Redesigning a nanobody against a plasmid stabilization protein

The target is a plasmid stabilization protein from Candidatus Roizmanbacteria.

Target sequence: MNYKLFYHPRSLKFLSKIERKTFLDLVEKIDNLIIIPWKIKQEIKKLPTAKNSYRLRVGKIRVVFEINHQNKIIYILDIDYRGNIY

Starting nanobody, numbered sequentially along the chain: QVQLQESGGGLVQAGGSLTLSCAVSGLSDSNGSVGWFRQAPGKEREFVAAIQLSFPFPYYTDSVKGRFTISRDNAKNTVFLQMNSLKPEDTAVYYCAASESFRLSSLVNREDYDYWGQGTQVTVSS

The two are predicted to dock like this:
């Protein structure tokens, strides 16, 4: 029972600007978020700011996402470099 | 069922432009992507460009960035590949393909595309 991914436009804008090697590595790790429980749980931190909000670390990149368990949606809210995002 | 039909191929001089069209029927916008792949004689079919339809996101292989533009006509369910600054090495049969996957990691991988058109020849002369 897999979740679906949805991307905020600002996350898509970030993805459009990064190098291909970084893009492919990043989107593979984001796609793996739909497989729960996460094998890389140590790279994921729960955020205090909102219900079911999390941060995924991929090298110097941070991915903020929200989970809606009722609708089985993972929403990718923001992607940026460490220091610009949670 | 998902059906794909390419058009717009032909012969063009180096430096020229050509627009390919892919008429798409039966694909769901919420889960679907459309890609262009190409195959030169003696080579494997390789990724060129794709667009994720459900949260529109175009993506390109490095050799075509800045020269090719993938887009969609929402009213007609048609995906276009505008090819500018064409080079002889762009010569190939171009295939339109579709996937029902929403995963961005699937955009470049030909094994994740389940539906294929018949192909259209693009020939770029010196």

All structures and binding effects described here come from computation, not measurement.

The first design, S33A+S54R, looks like a large step backward in predicted binding. Neither binder serine, Ser33 in CDR1 or Ser54 in CDR2, has a steady contact with the target, yet after the changes the complex cannot be modelled reliably. The contacts offer no explanation, and the starting design remains the incumbent, the best so far.

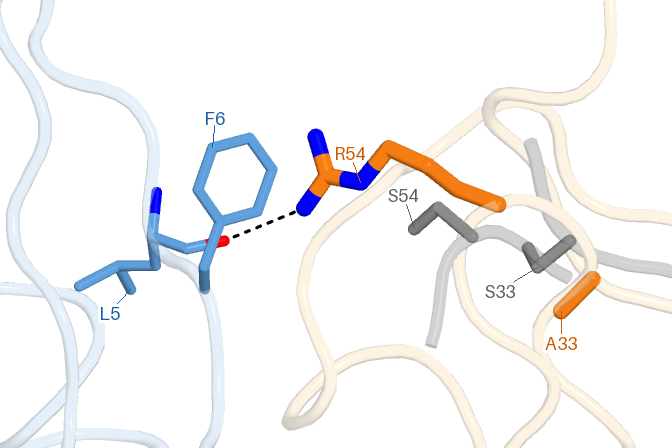
S33A+S54R near target Leu5 and Phe6, with old side chains in gray, new ones in orange and target residues in blue. Only one of the repeated predictions is pictured each time, with dashes for its possible hydrogen bonds; the description keeps to bonds found in a majority of the models.

For F102S+R103A in CDR3, the predicted effect on binding is roughly nil. Binder Phe102 lies against target Lys4 and Leu5, a contact serine gives up, while alanine at 103 only grazes target Asp31, where arginine rested. Neither large side chain appears essential, but the incumbent stays.

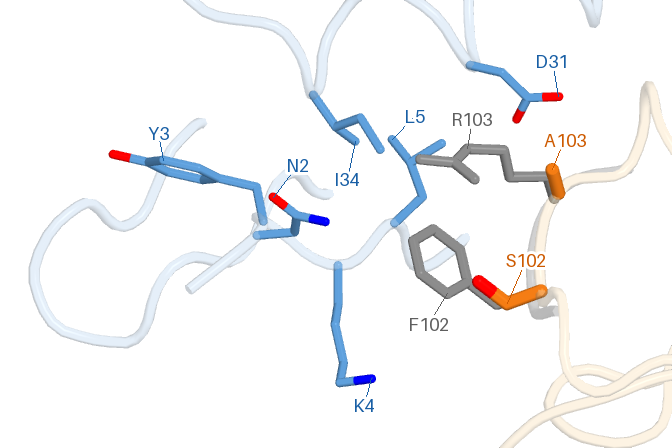
F102S+R103A with target Lys4, Leu5, Asp31 and their neighbors.

With F55E+F57V, the binder's modelled hold on the target loosens greatly. In CDR2, Phe55 covers target Tyr7 and Leu12, and Phe57 nestles among the helical Leu12, Leu15, Ser16 and Phe23. The new design finds no dependable placement. Putting a charge and a smaller side chain against this largely hydrophobic surface is a plausible cause.

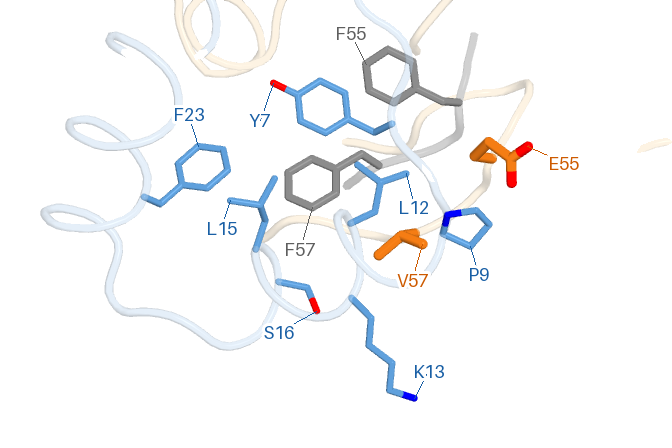
F55E+F57V with target Tyr7, Leu12, Leu15, Ser16 and Phe23.

Computed against the incumbent, L104Q+V108I comes out negative for binding. In CDR3, Leu104 touches target Tyr7 and Val27, and Val108 touches target Leu24. After the changes the binder sits differently: Gln104 meets Leu24 and Val27 and hydrogen-bonds through its backbone to target Asp31, while Ile108 has no lasting contact. The original pair probably fits this nonpolar surface better.

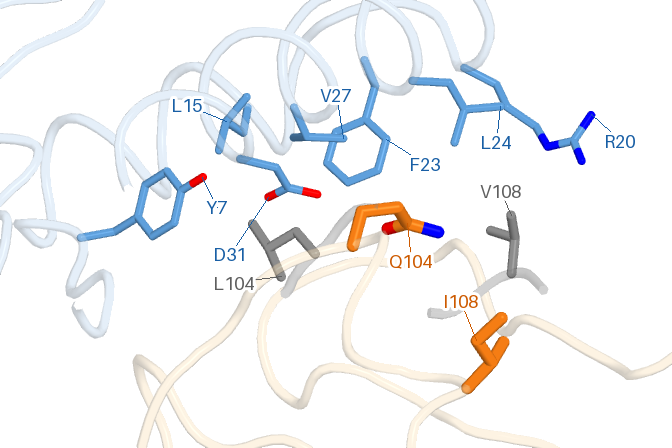
L104Q+V108I with target Tyr7, Leu24, Val27 and Asp31.

Carrying R103H+S105R, the binder is predicted to fall far short of the incumbent. Binder Arg103 rests on target Asp31, and Ser105 in CDR3 touches target Val27 while hydrogen-bonding to Asp31 through both backbone and side chain. No trustworthy complex emerges for the new design. Although arginine complements aspartate in charge, it may be too large for the serine's place.

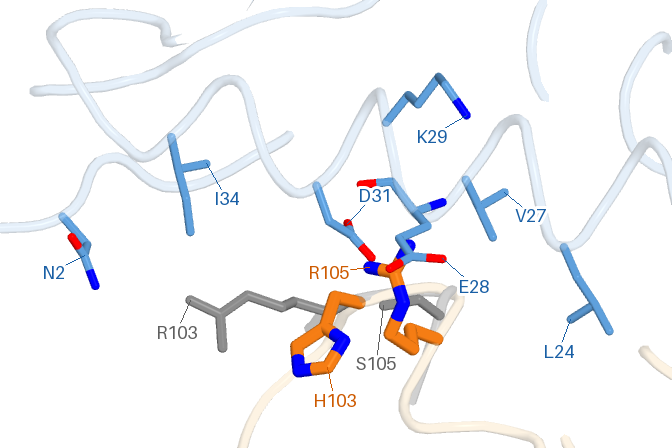
R103H+S105R laid onto the incumbent's pose, near target Val27, Glu28 and Asp31.

F55N+R103S in the binder is expected to lower affinity for the target. Ser103 forms a hydrogen bond to target Asp31, but Asn55 merely brushes target Phe6, Tyr7 and Leu12, and binder Asp62 loses touch with target Arg20. Since an earlier design tolerated both a small residue at 103 and that Asp62 loss, replacing the ring at 55 with a polar amide is the likelier cause.

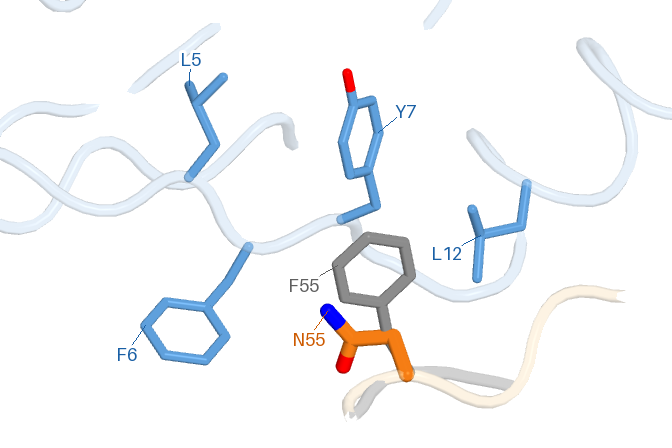
F55N with target Leu5, Phe6, Tyr7 and Leu12.

In the models, F55K+R103N looks like a major setback. The binder gives up the phenylalanine against target Tyr7 and Leu12 and the arginine against target Asp31, and its position becomes uncertain. Both charges have now fared badly at 55, suggesting a need for a nonpolar residue, though each came with a second change.

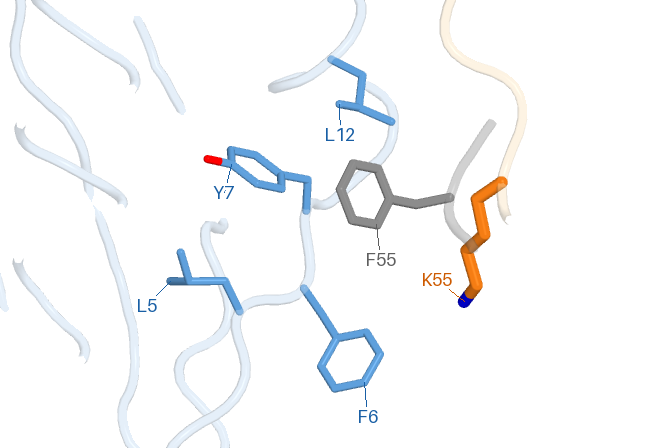
F55K with target Leu5, Phe6, Tyr7 and Leu12.

The effect of F102Y+S105G on binding is predicted to be about neutral. Binder Tyr102 stays against target Lys4 and Leu5 and adds a hydrogen bond to the backbone of target Tyr3. Gly105 keeps the backbone bond to target Asp31 but loses the side-chain bond and the contact with target Val27. Gain and loss may cancel, or both may be minor; the incumbent is kept.

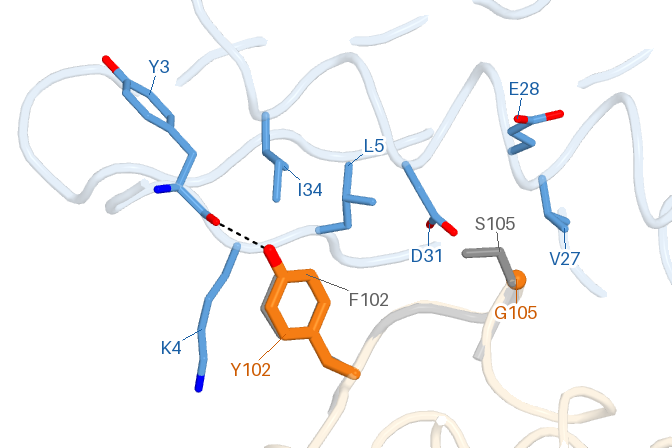
F102Y+S105G with target Tyr3, Lys4, Leu5, Val27 and Asp31.

With F57Y+F102L, the predicted grip on the target weakens sharply. No reliable arrangement is found to show what becomes of the old phenylalanine contacts. Binder position 102 has already accepted serine and tyrosine, so suspicion falls on 57, where an added hydroxyl may be hard to accommodate among target Leu12, Leu15, Ser16 and Phe23.

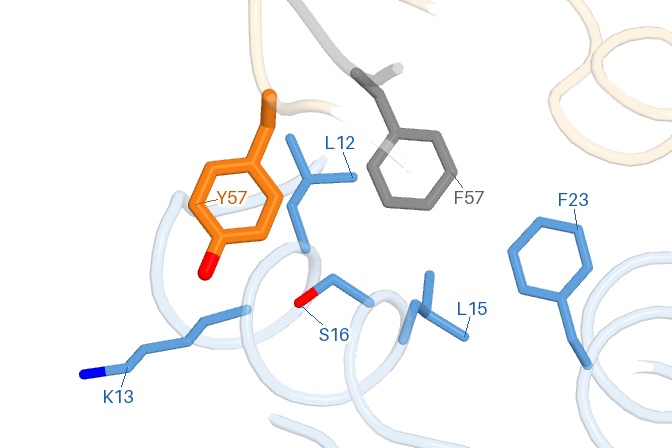
F57Y with target Leu12, Leu15, Ser16 and Phe23.

Set against the incumbent, F55Y+F57W is computed to be strongly negative for binding. Both binder residues remain aromatic, but each grows and gains a polar group, and the complex is no longer well defined. Aromatic character alone seems insufficient on the surface around target Tyr7, Leu12 and Phe23, where size and shape probably matter too.

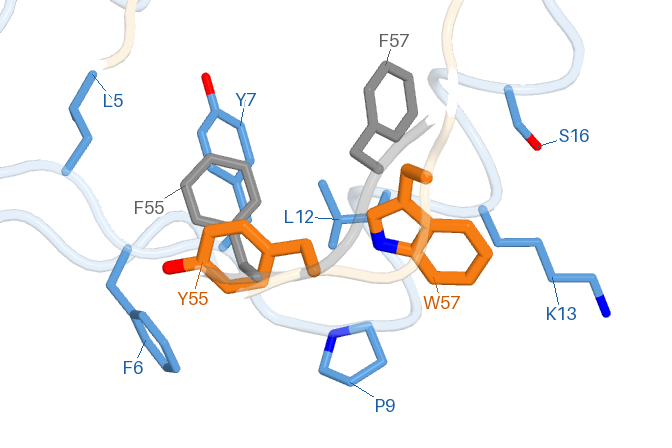
F55Y+F57W laid onto the incumbent's pose, near target Tyr7, Leu12 and Ser16.

Once S54R+R103L is included, the binder is predicted to outbind the incumbent. Where serine had no steady contact, Arg54 reaches the target's strand and hydrogen-bonds to the backbone of Leu5. Leu103 rests on target Asp31 as arginine did, so a positive charge seems unnecessary there. The new bond may explain the gain, though neither change is tested alone. This design becomes the incumbent, and both changes carry forward.

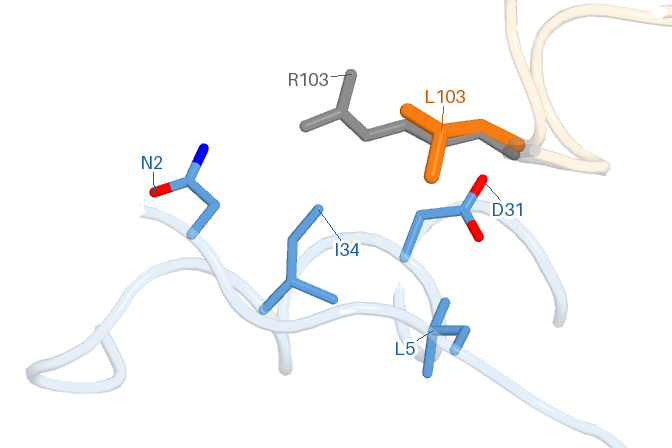
R103L with target Asn2, Leu5, Asp31 and Ile34.

S33A+F55L is expected to reduce affinity greatly. In the incumbent, Phe55 lies against target Phe6, Tyr7 and Leu12, whereas leucine only skims the last two. Binder position 33 has no steady target contact before or after. Still, both designs containing S33A have fared very poorly, so the serine may support the binder's own loop structure.

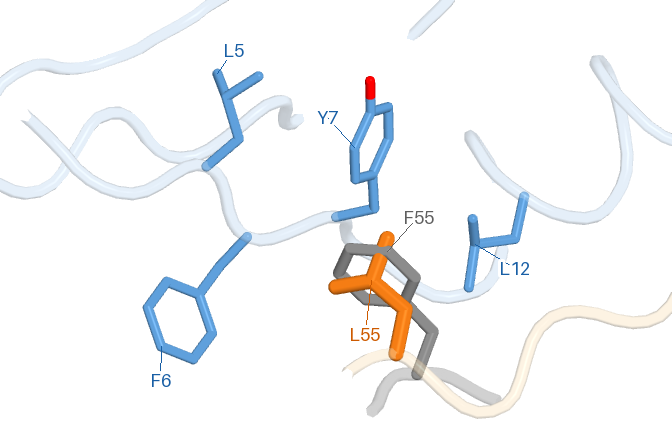
F55L with target Leu5, Phe6, Tyr7 and Leu12.

F55N+L103I looks like a long step back in computed binding. Binder Ile103 keeps the contact with target Asp31, but Asn55 again makes only glancing contact with target Phe6, Tyr7 and Leu12. Binder Arg54 also loses its bond to the target's Leu5 backbone, hinting that position 55 helps to seat its neighbor.

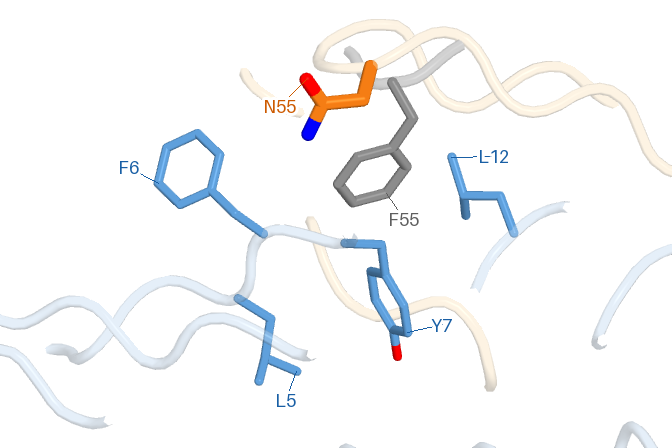
F55N beside target Leu5, Phe6, Tyr7 and Leu12.

For F55L+Y59F, the predicted effect on binding is unfavorable. Here Leu55 has no steady contact with the target. Phe59 in CDR2 keeps the tyrosine's contact with target Phe23 and adds one with target Arg20, but the binder's framework Thr61 loses its hydrogen bond to that arginine. Either the lost contacts at 55 or the missing hydroxyl at 59 could be responsible.

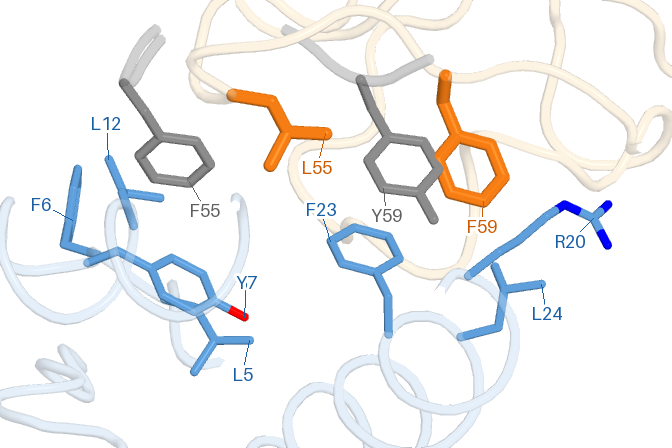
F55L+Y59F with target Tyr7, Leu12, Arg20 and Phe23.

With F55V+V108W, the modelled hold slackens considerably. Binder Trp108 spreads over target Phe23, Leu24 and Val27, but Val55 reaches only target Leu12. Binder Tyr59 and Asp62 gain polar links to target Arg20, while binder Arg54 and Thr61 lose their hydrogen bonds and Ser105 leaves Val27. Valine may be too short to reach the strand, or the bulky tryptophan may push the binder out of position.

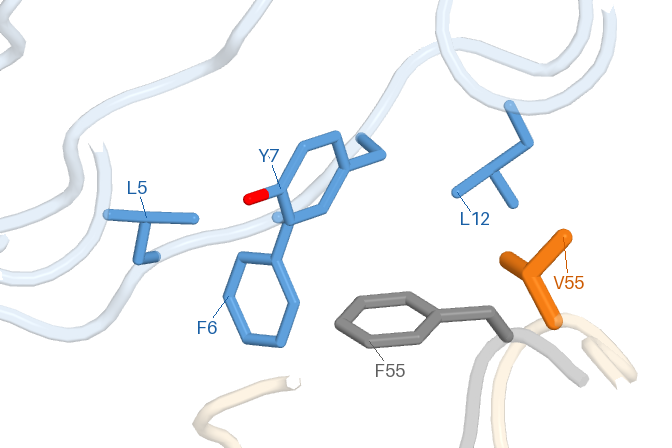
F55V with target Leu5, Phe6, Tyr7 and Leu12.

Compared with the incumbent, F55L+F102E computes as positive for binding. This time Leu55 sits against target Tyr7 and Leu12, giving up only Phe6. Glu102 trades the ring's contacts for a light touch on target Lys4, which binder Arg54 now also meets. Since F55L appeared in two losing designs, its partner change probably matters: glutamate may offset the neighboring positive charges of Lys4 and Arg54. Both changes pass into the new incumbent.

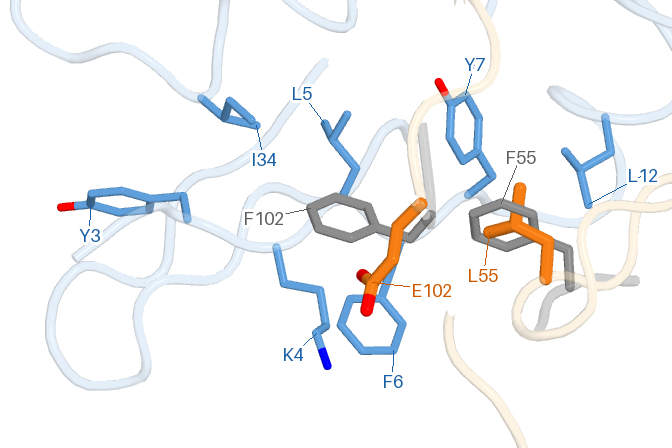
F55L+F102E with target Lys4, Leu5, Tyr7 and Leu12.

With V34I+N109K added, the binder is predicted to outperform the incumbent. Neither valine nor isoleucine at 34 in CDR1 has a steady target contact. In CDR3, Lys109 replaces an idle asparagine, lying along target Leu24 and forming a salt bridge with target Glu28. Binder Phe47 gains contact with target Arg20, and binder Tyr59 with target Ser16 and the Ile18 backbone, although Leu55 leaves Leu12. Lysine's nonpolar stem and charged tip suit its site, but an indirect contribution from Ile34 remains possible. Both changes are kept.

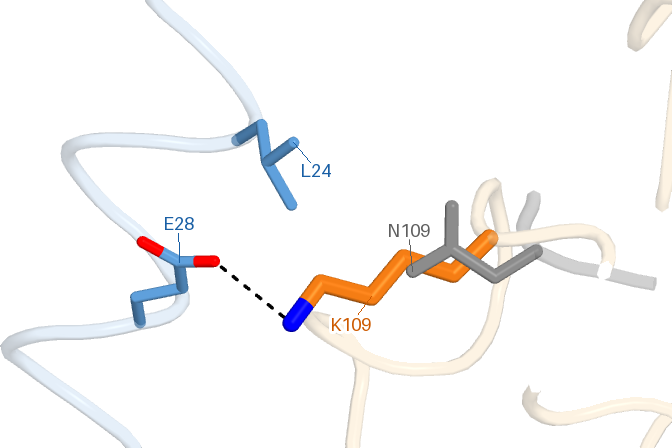
N109K with target Leu24 and Glu28.

This design is the best overall. It carries V34I+S54R+F55L+F102E+R103L+N109K, has a confidently modelled interface, and is predicted to bind far better than the starting nanobody.

Final sequence: QVQLQESGGGLVQAGGSLTLSCAVSGLSDSNGSIGWFRQAPGKEREFVAAIQLRLPFPYYTDSVKGRFTISRDNAKNTVFLQMNSLKPEDTAVYYCAASESELLSSLVKREDYDYWGQGTQVTVSS

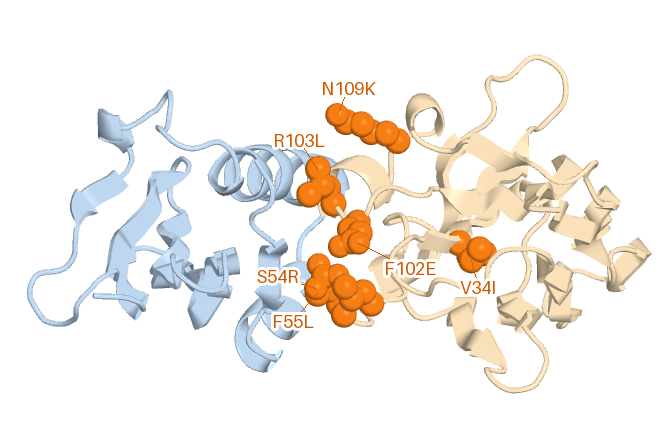
The final complex, with the target pale blue, the binder pale orange and side chains that differ from the start as orange spheres.

The predictions favor a binder that covers the target's hydrophobic surface with closely fitting nonpolar side chains. Binder Phe57 belongs among target Leu12, Leu15, Ser16 and Phe23; every design replacing it fares far worse, though always with a second change. Position 55 suits phenylalanine or, in some combinations, leucine against target Tyr7. Binder Leu104 and Val108 extend the cover over target Val27, Phe23 and Leu24.

Around this core, the models favor polar partners. Binder Arg54 bonds to the target's Leu5 backbone, Glu102 forms a salt bridge with target Lys4 in the final complex, and Lys109 pairs with target Glu28. A small residue at binder position 105 keeps its backbone bonded to target Asp31, while Tyr59 and the framework residues Phe47, Asp62 and Lys65 engage the target from Ile18 to Arg20. Binder positions 102 and 103 accept varied side chains, with glutamate and leucine in the best design.

The predictions discourage charged, polar or short residues at binder position 55, any replacement tried at 57, glutamine at 104, arginine at 105 and larger side chains at 108. They also counsel keeping binder Ser33, even though it makes no steady contact. Because every change was tested in a pair, these preferences remain inferences.